The target is a tetrapyrrole methylase domain-containing protein from Gammaproteobacteria, possibly just one domain of it: MQGSLVCTGTGITLGSHISPLSRSYIEQADVVFVLVADGITEKWIEQMNADVRSLQPYYQEGKSRMITYREMVAAMLAEVTAGKKVVGAFYGHPGVFAWVPHNAIEQARKLYHGYVGQFF

The starting binder was an antibody Fv, with heavy (HC) and light (LC) variable domains: VH: EVQLLESGGGVVQPGGSLRLSCAASGFTFSGYEMNWVRQAPGRGLEWVSAISISGSSTYYADSVKGRFTISRDNSKNTLYLQMNSLRAEDTAVYYCAKEGPGKGYPYSYPTFAYWGQGTLVTVSS VL: DIVMTQSPLSLPVTPGEPASISCRSSQSVTILDVLTLLDWYLQKPGQSPQLLIYLASRRFSGVPDRFSGSGSGTDFTLKISRVEAEDVGVYYCMQALQRPYTFGQGTRLEIK

A model of the two together, with the target as the first chain:
């Protein structure tokens, strides 16, 4: 079984205006992971897909940022390896936007022949 | 209390058909991926099929692809398995299982925390 | 498909003694050294399977602390520190990394 991964959003641009291409991928995904700066954007994404999962719970007091980021990437990759169409939406969340989607895409390309993409 | 109750098992000849049902209660059924897992008499466990929360994506073991169809009716809290072109090797107890902690959680573990009691399918000539 | 291989397949144990069950996967089931998608299930006589351990080492709610799991990558172990009569049944490891999800052959634990 072959999954896919698409990451969308920009690290600096707020996600209050989600592009038609990004919306199409979100709507058709089996699961959408979100890490967004504002609750309005999260609510809009929740209206587009039945399975939206926040990555926010991975943040915990006393936990290193690098372990947190690796766990976020691992969560997305686990769904890809389960054969799902996965979308990661990273709107307006500085720092994490550069590492988490970049590393997720790199790891997915090493491991699988399925579609892997990133766009803003 | 999470409850999963399978029904629809029985005895059928090779080439026949059966439809299994799994009635769910005690949780928000529409928020969980659902699975069928089977166990031939005296044998181990074999994953059979999975269906996404919305029902839009379905997955099958190679041994049943093209013959079995998983579906769900979220308004009735019921999971289905339509089994066609049955073979002797499909003889097994069929379990339904709720996958993961459900909608909203970023992770898919634990995988199968809750199972039904199973329903027996016997395919014999 | 990922092949899961258990040993031993039959495990007679004296009550009060420890037990150890091995599971090996044909490829790694660990992602980024932080997520190991390996479960252990127990099927008691006449019952449905029940979850014991997930993520290789985490006990599911209500599972006694005499059960422990360890391992990463391809090699995993389930240990029971002191076997009790209620522990009789068949133990299965399962990988949840990729579909099809696959189980080991099972280890039948019996009181001798």
């Amino acid at each position: 079984m072959q999954g896919s991964l698409v990451c969308t959003g920009t690290g600096i641009t707020l996600g209050s205006h989600i592009s038609p291409l990004s919306r199409s991928y979100i709507e058709q995904a089996d699961v959408v992971f979100v890490l967004v700066a504002d609750g309005i954007t999260e609510k809009w994404i929740e209206q587009m897909n039945a399975d939206v999962r926040s990555l926010q719970p991975y943040y915990q007091e006393g936990k290193s940022r690098m372990i947190t980021y690796r766990e976020m990437v691992a969560a997305m990759l686990a769904e890809v390896t389960a054969g799902k169409k996965v979308v990661g939406a990273f709107y307006g969340h500085p720092g994490v936007f550069a590492w988490v989607p970049h590393n997720a895409i790199e790891q997915a390309r090493k491991l699988y022949h399925g579609y892997v993409g990133q766009f803003f | 209390e999470v409850q999963l109750l399978e029904s629809g098992g029985g005895v059928v000849q090779p080439g026949g058909s059966l439809r299994l049902s799994c009635a769910a209660s005690g949780f928000t059924f529409s928020g969980y991926e659902m699975n069928w897992v089977r166990q031939a008499p005296g044998r181990g466990l074999e994953w059979v099929s999975a269906i996404s929360i919305s029902g839009s994506s379905t997955y099958y073991a190679d041994s049943v692809k093209g013959r079995f169809t998983i579906s769900r009716d979220n308004s009735k809290n019921t999971l289905y398995l339509q089994m066609n072109s049955l073979r002797a090797e499909d003889t097994a107890v069929y379990y339904c299982a709720k996958e993961g902690p459900g909608k909203g959680y970023p992770y898919s573990y634990p995988t199968f925390a809750y199972w039904g009691q199973g329903t027996l399918v016997t395919v014999s000539s | 498909d990922i092949v899961m291989t258990q040993s031993p397949l039959s495990l007679p144990v004296t009550p009060g003694e420890p037990a150890s069950i091995s599971c090996r996967s044909s490829q790694s089931v660990t992602i980024l050294d932080v997520l190991t998608l390996l479960d252990w299930y127990l099927q008691k006589p006449g019952q449905s399977p029940q979850l014991l351990i997930y993520l290789a080492s985490r006990r599911f709610s209500g599972v006694p602390d005499r059960f422990s799991g360890s391992g990463s990558g391809t090699d995993f172990t389930l240990k029971i520190s002191r076997v009790e009569a209620e522990d009789v049944g068949v133990y299965y490891c399962m990988q949840a990394l990729q579909r099809p999800y696959t189980f080991g052959q099972g280890t039948r634990l019996e009181i001798k």

The site had two main parts. The LC loops lay along a target helix running through Arg70 to Ala82, with aliphatic side chains against Val73, Ala74, Leu77 and Ala78. HC CDR1 and CDR2 faced a more polar patch around target Asp30, Asp51 and Lys84, while HC CDR3 reached target Tyr58 and Glu79. Numbering is sequential along each chain and follows no antibody scheme. Every structure and binding effect here was predicted by a model, and none was measured.

The first mutant had glycine in place of HC Ser54 and leucine in place of LC Ile31. The serine had only grazed target Ala50, whereas the isoleucine had rested on Ala74, Leu77 and Ala78. The pair was predicted to be tolerated, and the starting design remained the baseline. Glycine still grazed Ala50, and leucine held Leu77 and Ala78 but lost Ala74. A similarly sized aliphatic residue apparently covered the helix well enough.

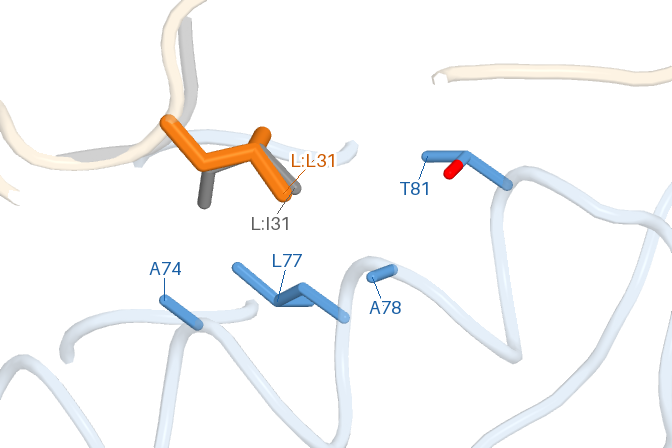
Leucine (orange) in place of LC Ile31 (gray), with target Ala74, Leu77, Ala78 and Thr81 in blue. Each close-up shows one of several predicted models, with close polar atoms joined by dashes; only those that persist from model to model count as bonds in the text.

Next came threonine in place of HC Ser52 and leucine in place of HC Ile53, both in CDR2. The serine had lacked a steady partner, and the isoleucine had leaned on target Asp51. This mutant outperformed the start in silico and became the baseline. Threonine now met target Asp30, and leucine covered Ala50 as well as Asp51. HC Ser56 gained a hydrogen bond to Asp30, while HC Glu33 formed a salt bridge with target Arg53 but also approached the like-charged Glu79. A closer fit of CDR2 may explain the gain, though neither change was tested alone.

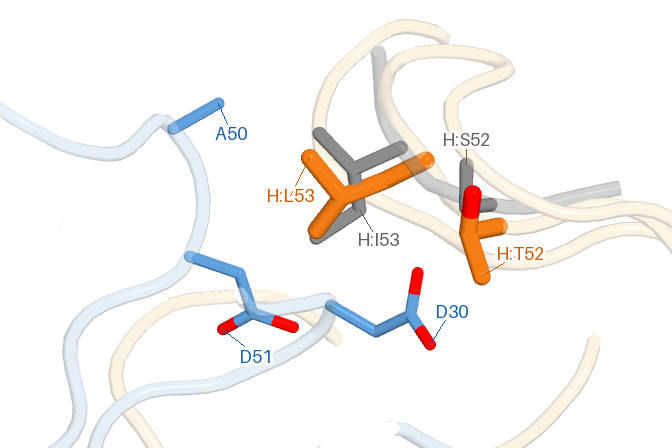
Threonine in place of HC Ser52 and leucine in place of HC Ile53, beside target Asp30, Ala50 and Asp51.

On that background, glycine went in place of LC Asp33 and glutamine in place of LC Leu97. The aspartate had been just within reach of target Arg70, and the leucine had sat against Thr81, hydrogen bonding to it through the backbone. The modelled interface held level, so neither change was kept. Glycine made no stable contact. Glutamine preserved the backbone bond and added a hydrogen bond to target Tyr112, and LC Arg99 gained a backbone bond to Thr81. HC Glu33 lost its bridge to Arg53, so gains and losses may have cancelled.

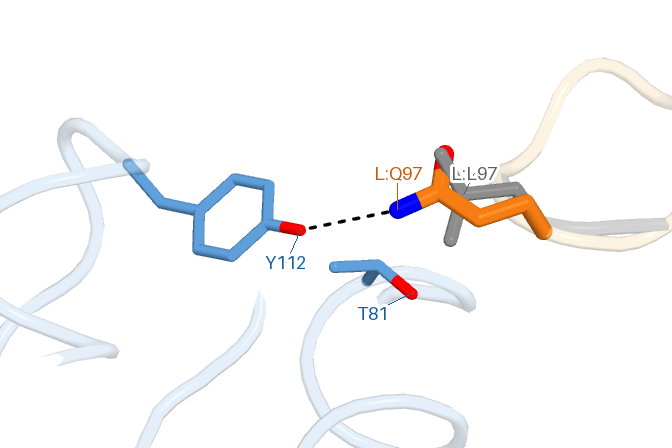
Glutamine in place of LC Leu97, with target Thr81 and Tyr112.

In HC CDR3, lysine was tried in place of Pro110 and aspartate in place of Ala113. Neither original residue had touched the target consistently. The combination was predicted to be advantageous, and both changes joined the baseline. Lysine formed a salt bridge with target Glu79, while the aspartate had no steady partner. Nearby, HC Pro106 gained contact with target Pro57 and a backbone hydrogen bond to Tyr58, and HC Tyr107 settled against Tyr58, although HC Glu33 lost its Arg53 bridge. Charge pairing is a plausible reason, but removing a proline or adding the aspartate could also have reshaped the loop.

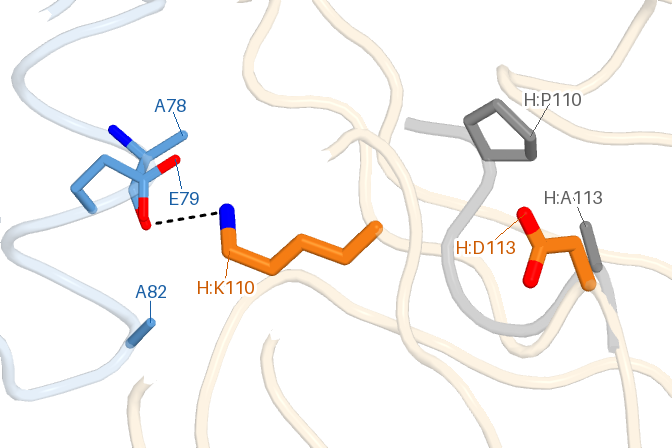
Lysine in place of HC Pro110 and aspartate in place of HC Ala113, with target Ala78, Glu79 and Ala82 and the old binder laid onto the new pose.

Another mutant carried asparagine in place of LC Ile31 and isoleucine in place of LC Leu32. Ile31 had covered target Ala74, Leu77 and Ala78, and Leu32 had contacted Val73, Ala74 and Gln107 while its backbone bonded to Arg70. It underperformed the baseline badly in silico. No reliable pose emerged, so new contacts could not be assigned. A polar amide would be a poor match for this hydrophobic surface, and a beta-branched neighbour might distort the loop, but both ideas are conjecture.

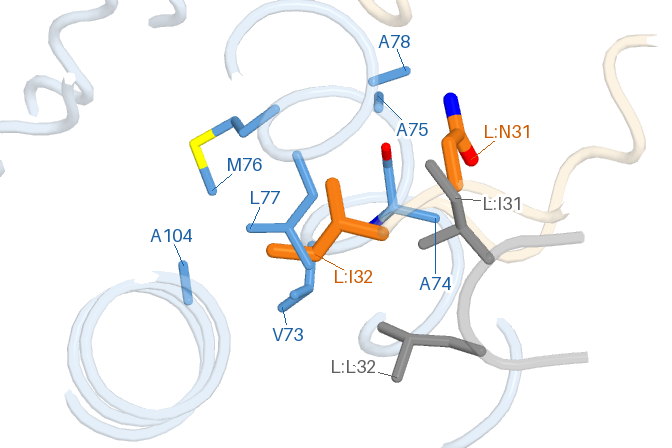
Asparagine in place of LC Ile31 and isoleucine in place of LC Leu32, laid onto the earlier pose near target Val73, Ala74, Leu77 and Ala78.

Tyrosine in place of HC Thr52 was paired with arginine in place of HC Gly104. The threonine had touched target Asp30, and the glycine had skimmed Asp51, Val52 and Arg53. The prediction was essentially unchanged, and the baseline stood. Tyrosine lay against Asp30 and Lys84 and hydrogen bonded to Asp51 and the Asp30 backbone, while the arginine's backbone bonded to Asp51. However, HC Leu53 lost Ala50 and Asp51, suggesting that the larger residues merely traded one set of contacts for another.

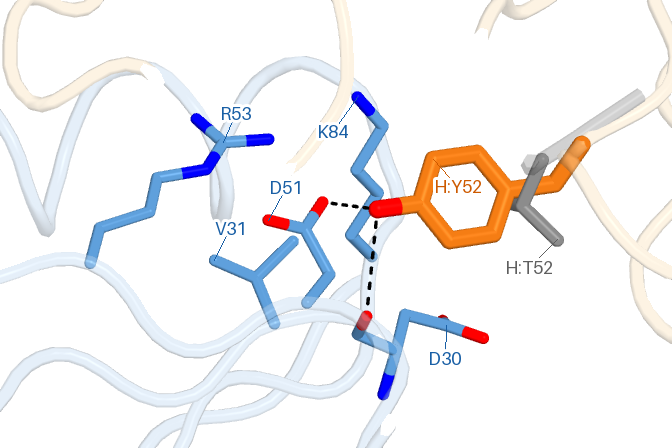
Tyrosine in place of HC Thr52, among target Asp30, Asp51, Arg53 and Lys84.

Serine then returned in place of HC Thr52, along with glycine in place of HC Ser57. Both outgoing residues had engaged target Asp30, Ser57 through a hydrogen bond. These changes were predicted to be tolerated but were not carried forward. Neither new residue held a contact, HC Ser56 lost its bond to Asp30, and HC Leu53 left Ala50, while HC Tyr107 picked up target Pro57. The network around Asp30 therefore seemed to matter less than its appearance suggested.

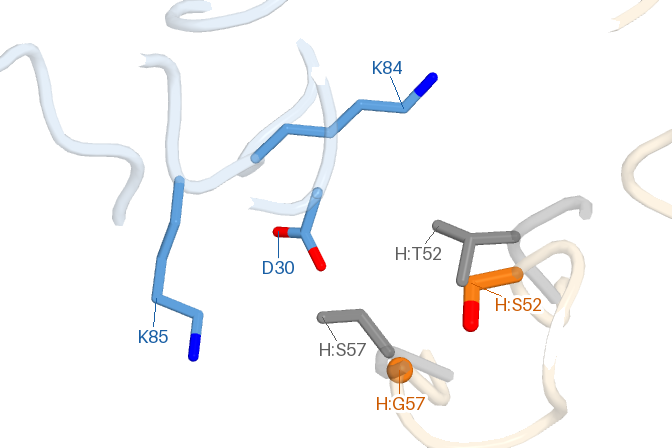
Serine in place of HC Thr52 and glycine in place of HC Ser57, near target Asp30, Lys84 and Lys85.

The next mutant put phenylalanine in place of HC Tyr59 and aspartate in place of LC Leu37. The tyrosine had rested on target Met1 and Gly83, bonding to the Gly83 backbone, and the leucine had brushed Ala78. In silico it ran level with the baseline, which was retained. Phenylalanine lost the hydrogen bond but contacted Met1, Gly83 and Lys84, so the hydroxyl appeared dispensable. The aspartate found no partner, and LC Leu97 lost its packing against target Thr81.

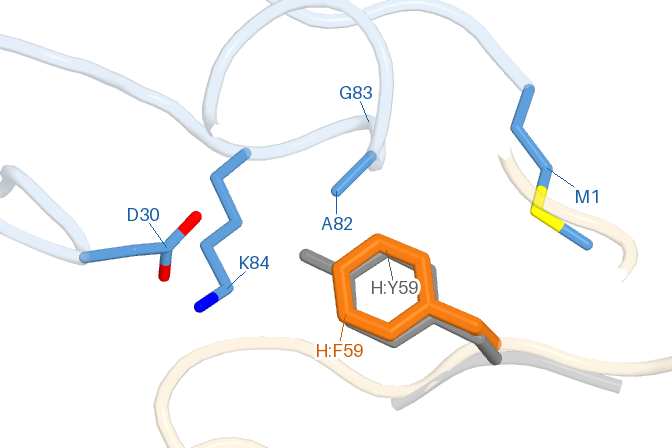
Phenylalanine in place of HC Tyr59, with target Met1, Gly83 and Lys84.

Histidine in place of HC Ser57 came with arginine in place of LC Ile31. The serine had bonded to target Asp30, and the isoleucine had occupied the Ala74, Leu77 and Ala78 patch. The modelled interface deteriorated sharply. Histidine kept the Asp30 bond and also reached Met1 and Lys85. Arginine touched Ala74 and Leu77 and bonded to Thr81, but lost Ala78, and LC Leu97 no longer packed against Thr81. A charge on the hydrophobic patch is a likely cause, although the bulkier histidine cannot be excluded.

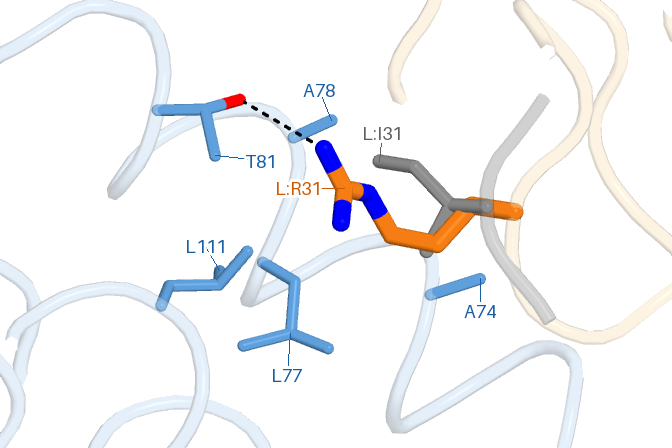
Arginine in place of LC Ile31, with target Ala74, Leu77, Ala78, Thr81 and Leu111.

Glycine was then placed in HC CDR3 in place of Ser108, with tryptophan in place of LC Val34. The serine had nestled against target Ala75 and Glu79, hydrogen bonding to the former's backbone and to the latter, and the valine had touched Arg70 and Glu71. This pair was predicted to be damaging. Glycine made only glancing contact with Tyr58, Ala75 and Ala78. Tryptophan lay against Glu71 and bonded to it but left Arg70, and LC Leu32 gained Leu77. Losing the serine's hydrogen bonds probably cost something, and the large indole may have too.

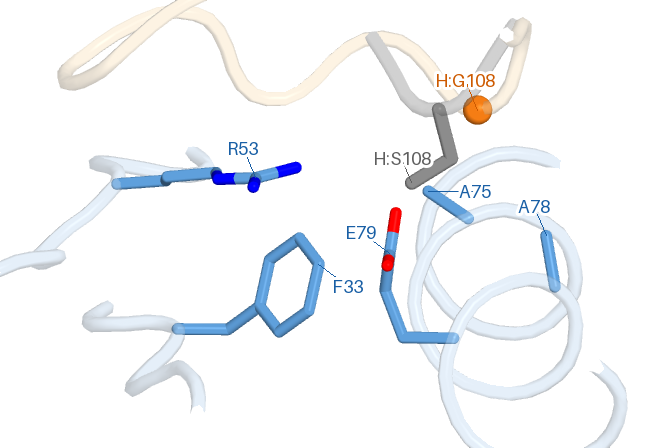
Glycine in place of HC Ser108, near target Ala75, Ala78 and Glu79.

Back in HC CDR2, valine went in place of Thr52 and glutamine in place of Ser56. The threonine had leaned on target Asp30, and the serine had hydrogen bonded to it. The modelled interface neither improved nor deteriorated, leaving the baseline as it was. Valine only skimmed Asp30 and Lys84, while glutamine bonded to Asp30 and the backbones of Gln28 and Ala29. Extra hydrogen bonds here may have done little more than replace bonds to water.

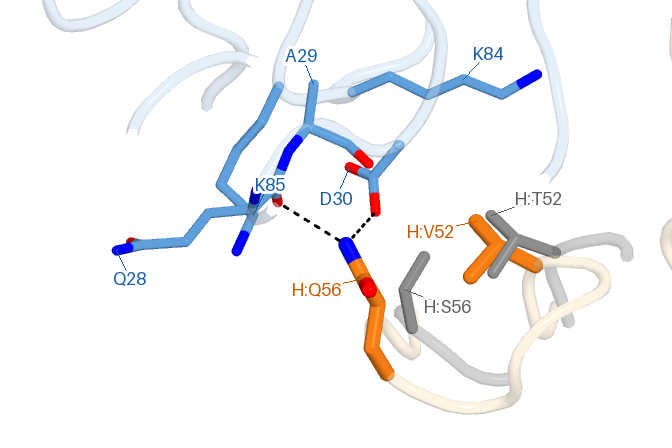
Valine in place of HC Thr52 and glutamine in place of HC Ser56, beside target Gln28, Ala29, Asp30 and Lys84.

An LC CDR3 mutant had valine in place of Leu97 and phenylalanine in place of Arg99. The leucine had lain against target Thr81. The arginine had touched Ala82 and bonded to its backbone, despite sitting near the positive Lys84. The mutant underperformed in silico. Valine kept only the backbone bond to Thr81, and phenylalanine contacted Met1 and Ala82 without a hydrogen bond. HC Leu53 also lost Ala50. Relieving the charge repulsion apparently did not repay the lost interactions.

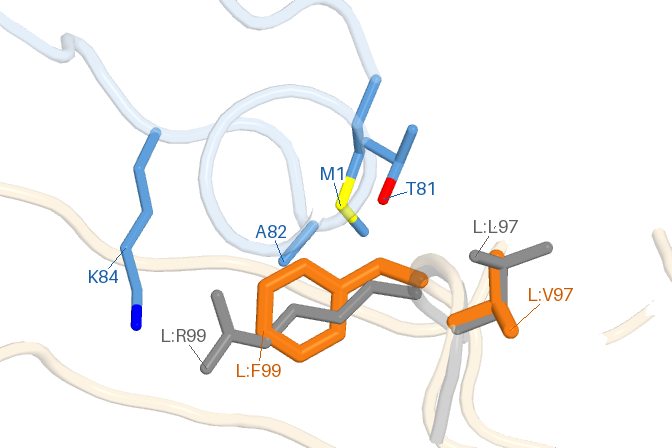
Valine in place of LC Leu97 and phenylalanine in place of LC Arg99, with target Met1, Thr81, Ala82 and Lys84.

Alanine in place of HC Ser108 was combined with proline in place of HC Lys110. The serine had bonded to target Ala75 and Glu79, and the lysine had bridged to Glu79. The modelled interface deteriorated. Neither replacement held a steady contact, which supports the idea that polar partners for Glu79 mattered, without showing how the two positions shared the effect.

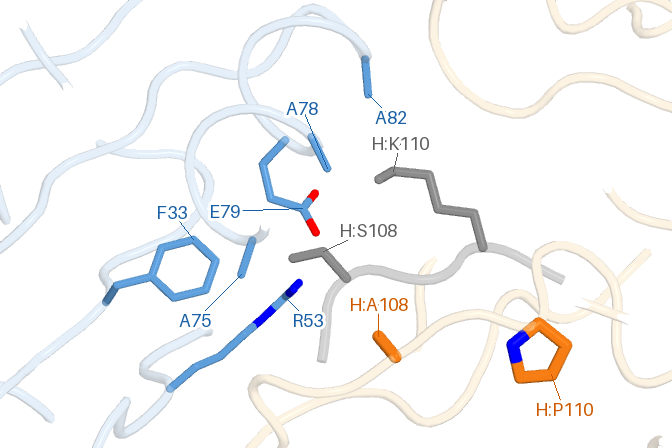
Alanine in place of HC Ser108 and proline in place of HC Lys110, near target Ala75, Ala78, Glu79 and Ala82.

Tyrosine in place of LC Ile31 was tested with alanine in place of LC Leu97. The isoleucine had covered target Ala74, Leu77 and Ala78, and the leucine had adjoined Thr81. Together they were predicted to be damaging changes. Tyrosine contacted Ala74, Ala78 and Thr81 and bonded to Thr81, but missed Leu77, while alanine retained just the backbone bond to Thr81. Poorer aliphatic packing at either position could account for the result.

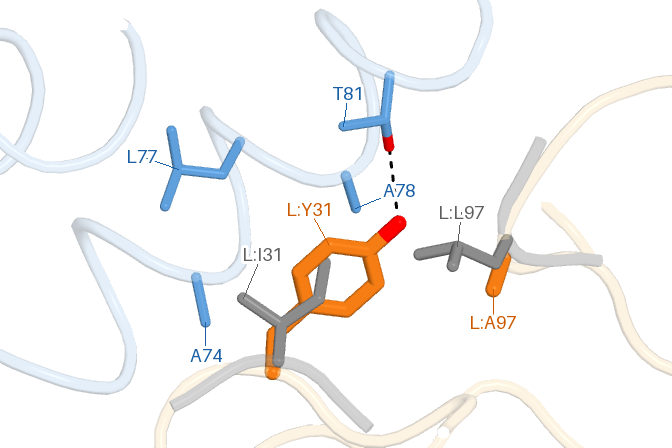
Tyrosine in place of LC Ile31 and alanine in place of LC Leu97, with target Ala74, Leu77, Ala78 and Thr81.

The best design overall carried HC Thr52, Leu53, Lys110 and Asp113 with the original LC. It far outperformed the start in silico, and its interface was predicted with confidence.

Its sequence was: VH: EVQLLESGGGVVQPGGSLRLSCAASGFTFSGYEMNWVRQAPGRGLEWVSAITLSGSSTYYADSVKGRFTISRDNSKNTLYLQMNSLRAEDTAVYYCAKEGPGKGYPYSYKTFDYWGQGTLVTVSS VL: DIVMTQSPLSLPVTPGEPASISCRSSQSVTILDVLTLLDWYLQKPGQSPQLLIYLASRRFSGVPDRFSGSGSGTDFTLKISRVEAEDVGVYYCMQALQRPYTFGQGTRLEIK

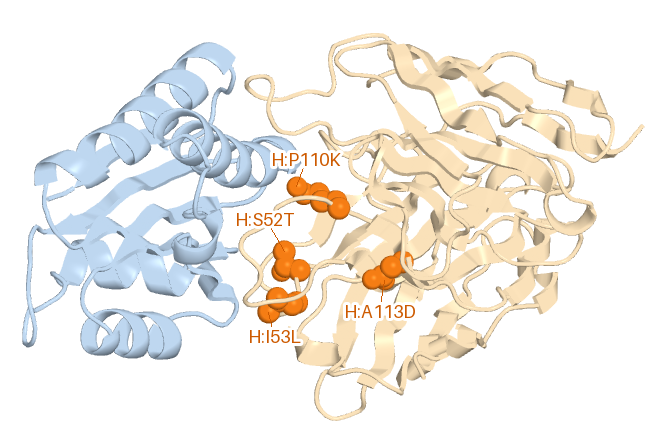
The whole final complex, with the target in pale blue, the binder in pale orange and the side chains that differ from the start as orange spheres.

For this target, the predictions favor aliphatic cover of the helix from Val73 to Thr81, supplied by LC Ile31, Leu32, Leu35 and Leu97. They also favor polar partners for target Glu79, namely a small hydroxyl at HC 108 and a positive charge at HC 110, and perhaps a hydrogen bond donor at LC 99 for the Ala82 backbone. HC CDR2 was more permissive: leucine at 53 belonged to an advantageous pair, but positions 52, 56, 57 and 59 all accepted substitutes.

Because every mutant combined changes, these assignments are inferences. The predictions argue most consistently against polar, charged or bulky aromatic residues at LC 31, where leucine was the only tolerated replacement tried, and against stripping the partners of target Glu79. They also caution against shortening LC 97 to valine or alanine, although glutamine was tolerated there.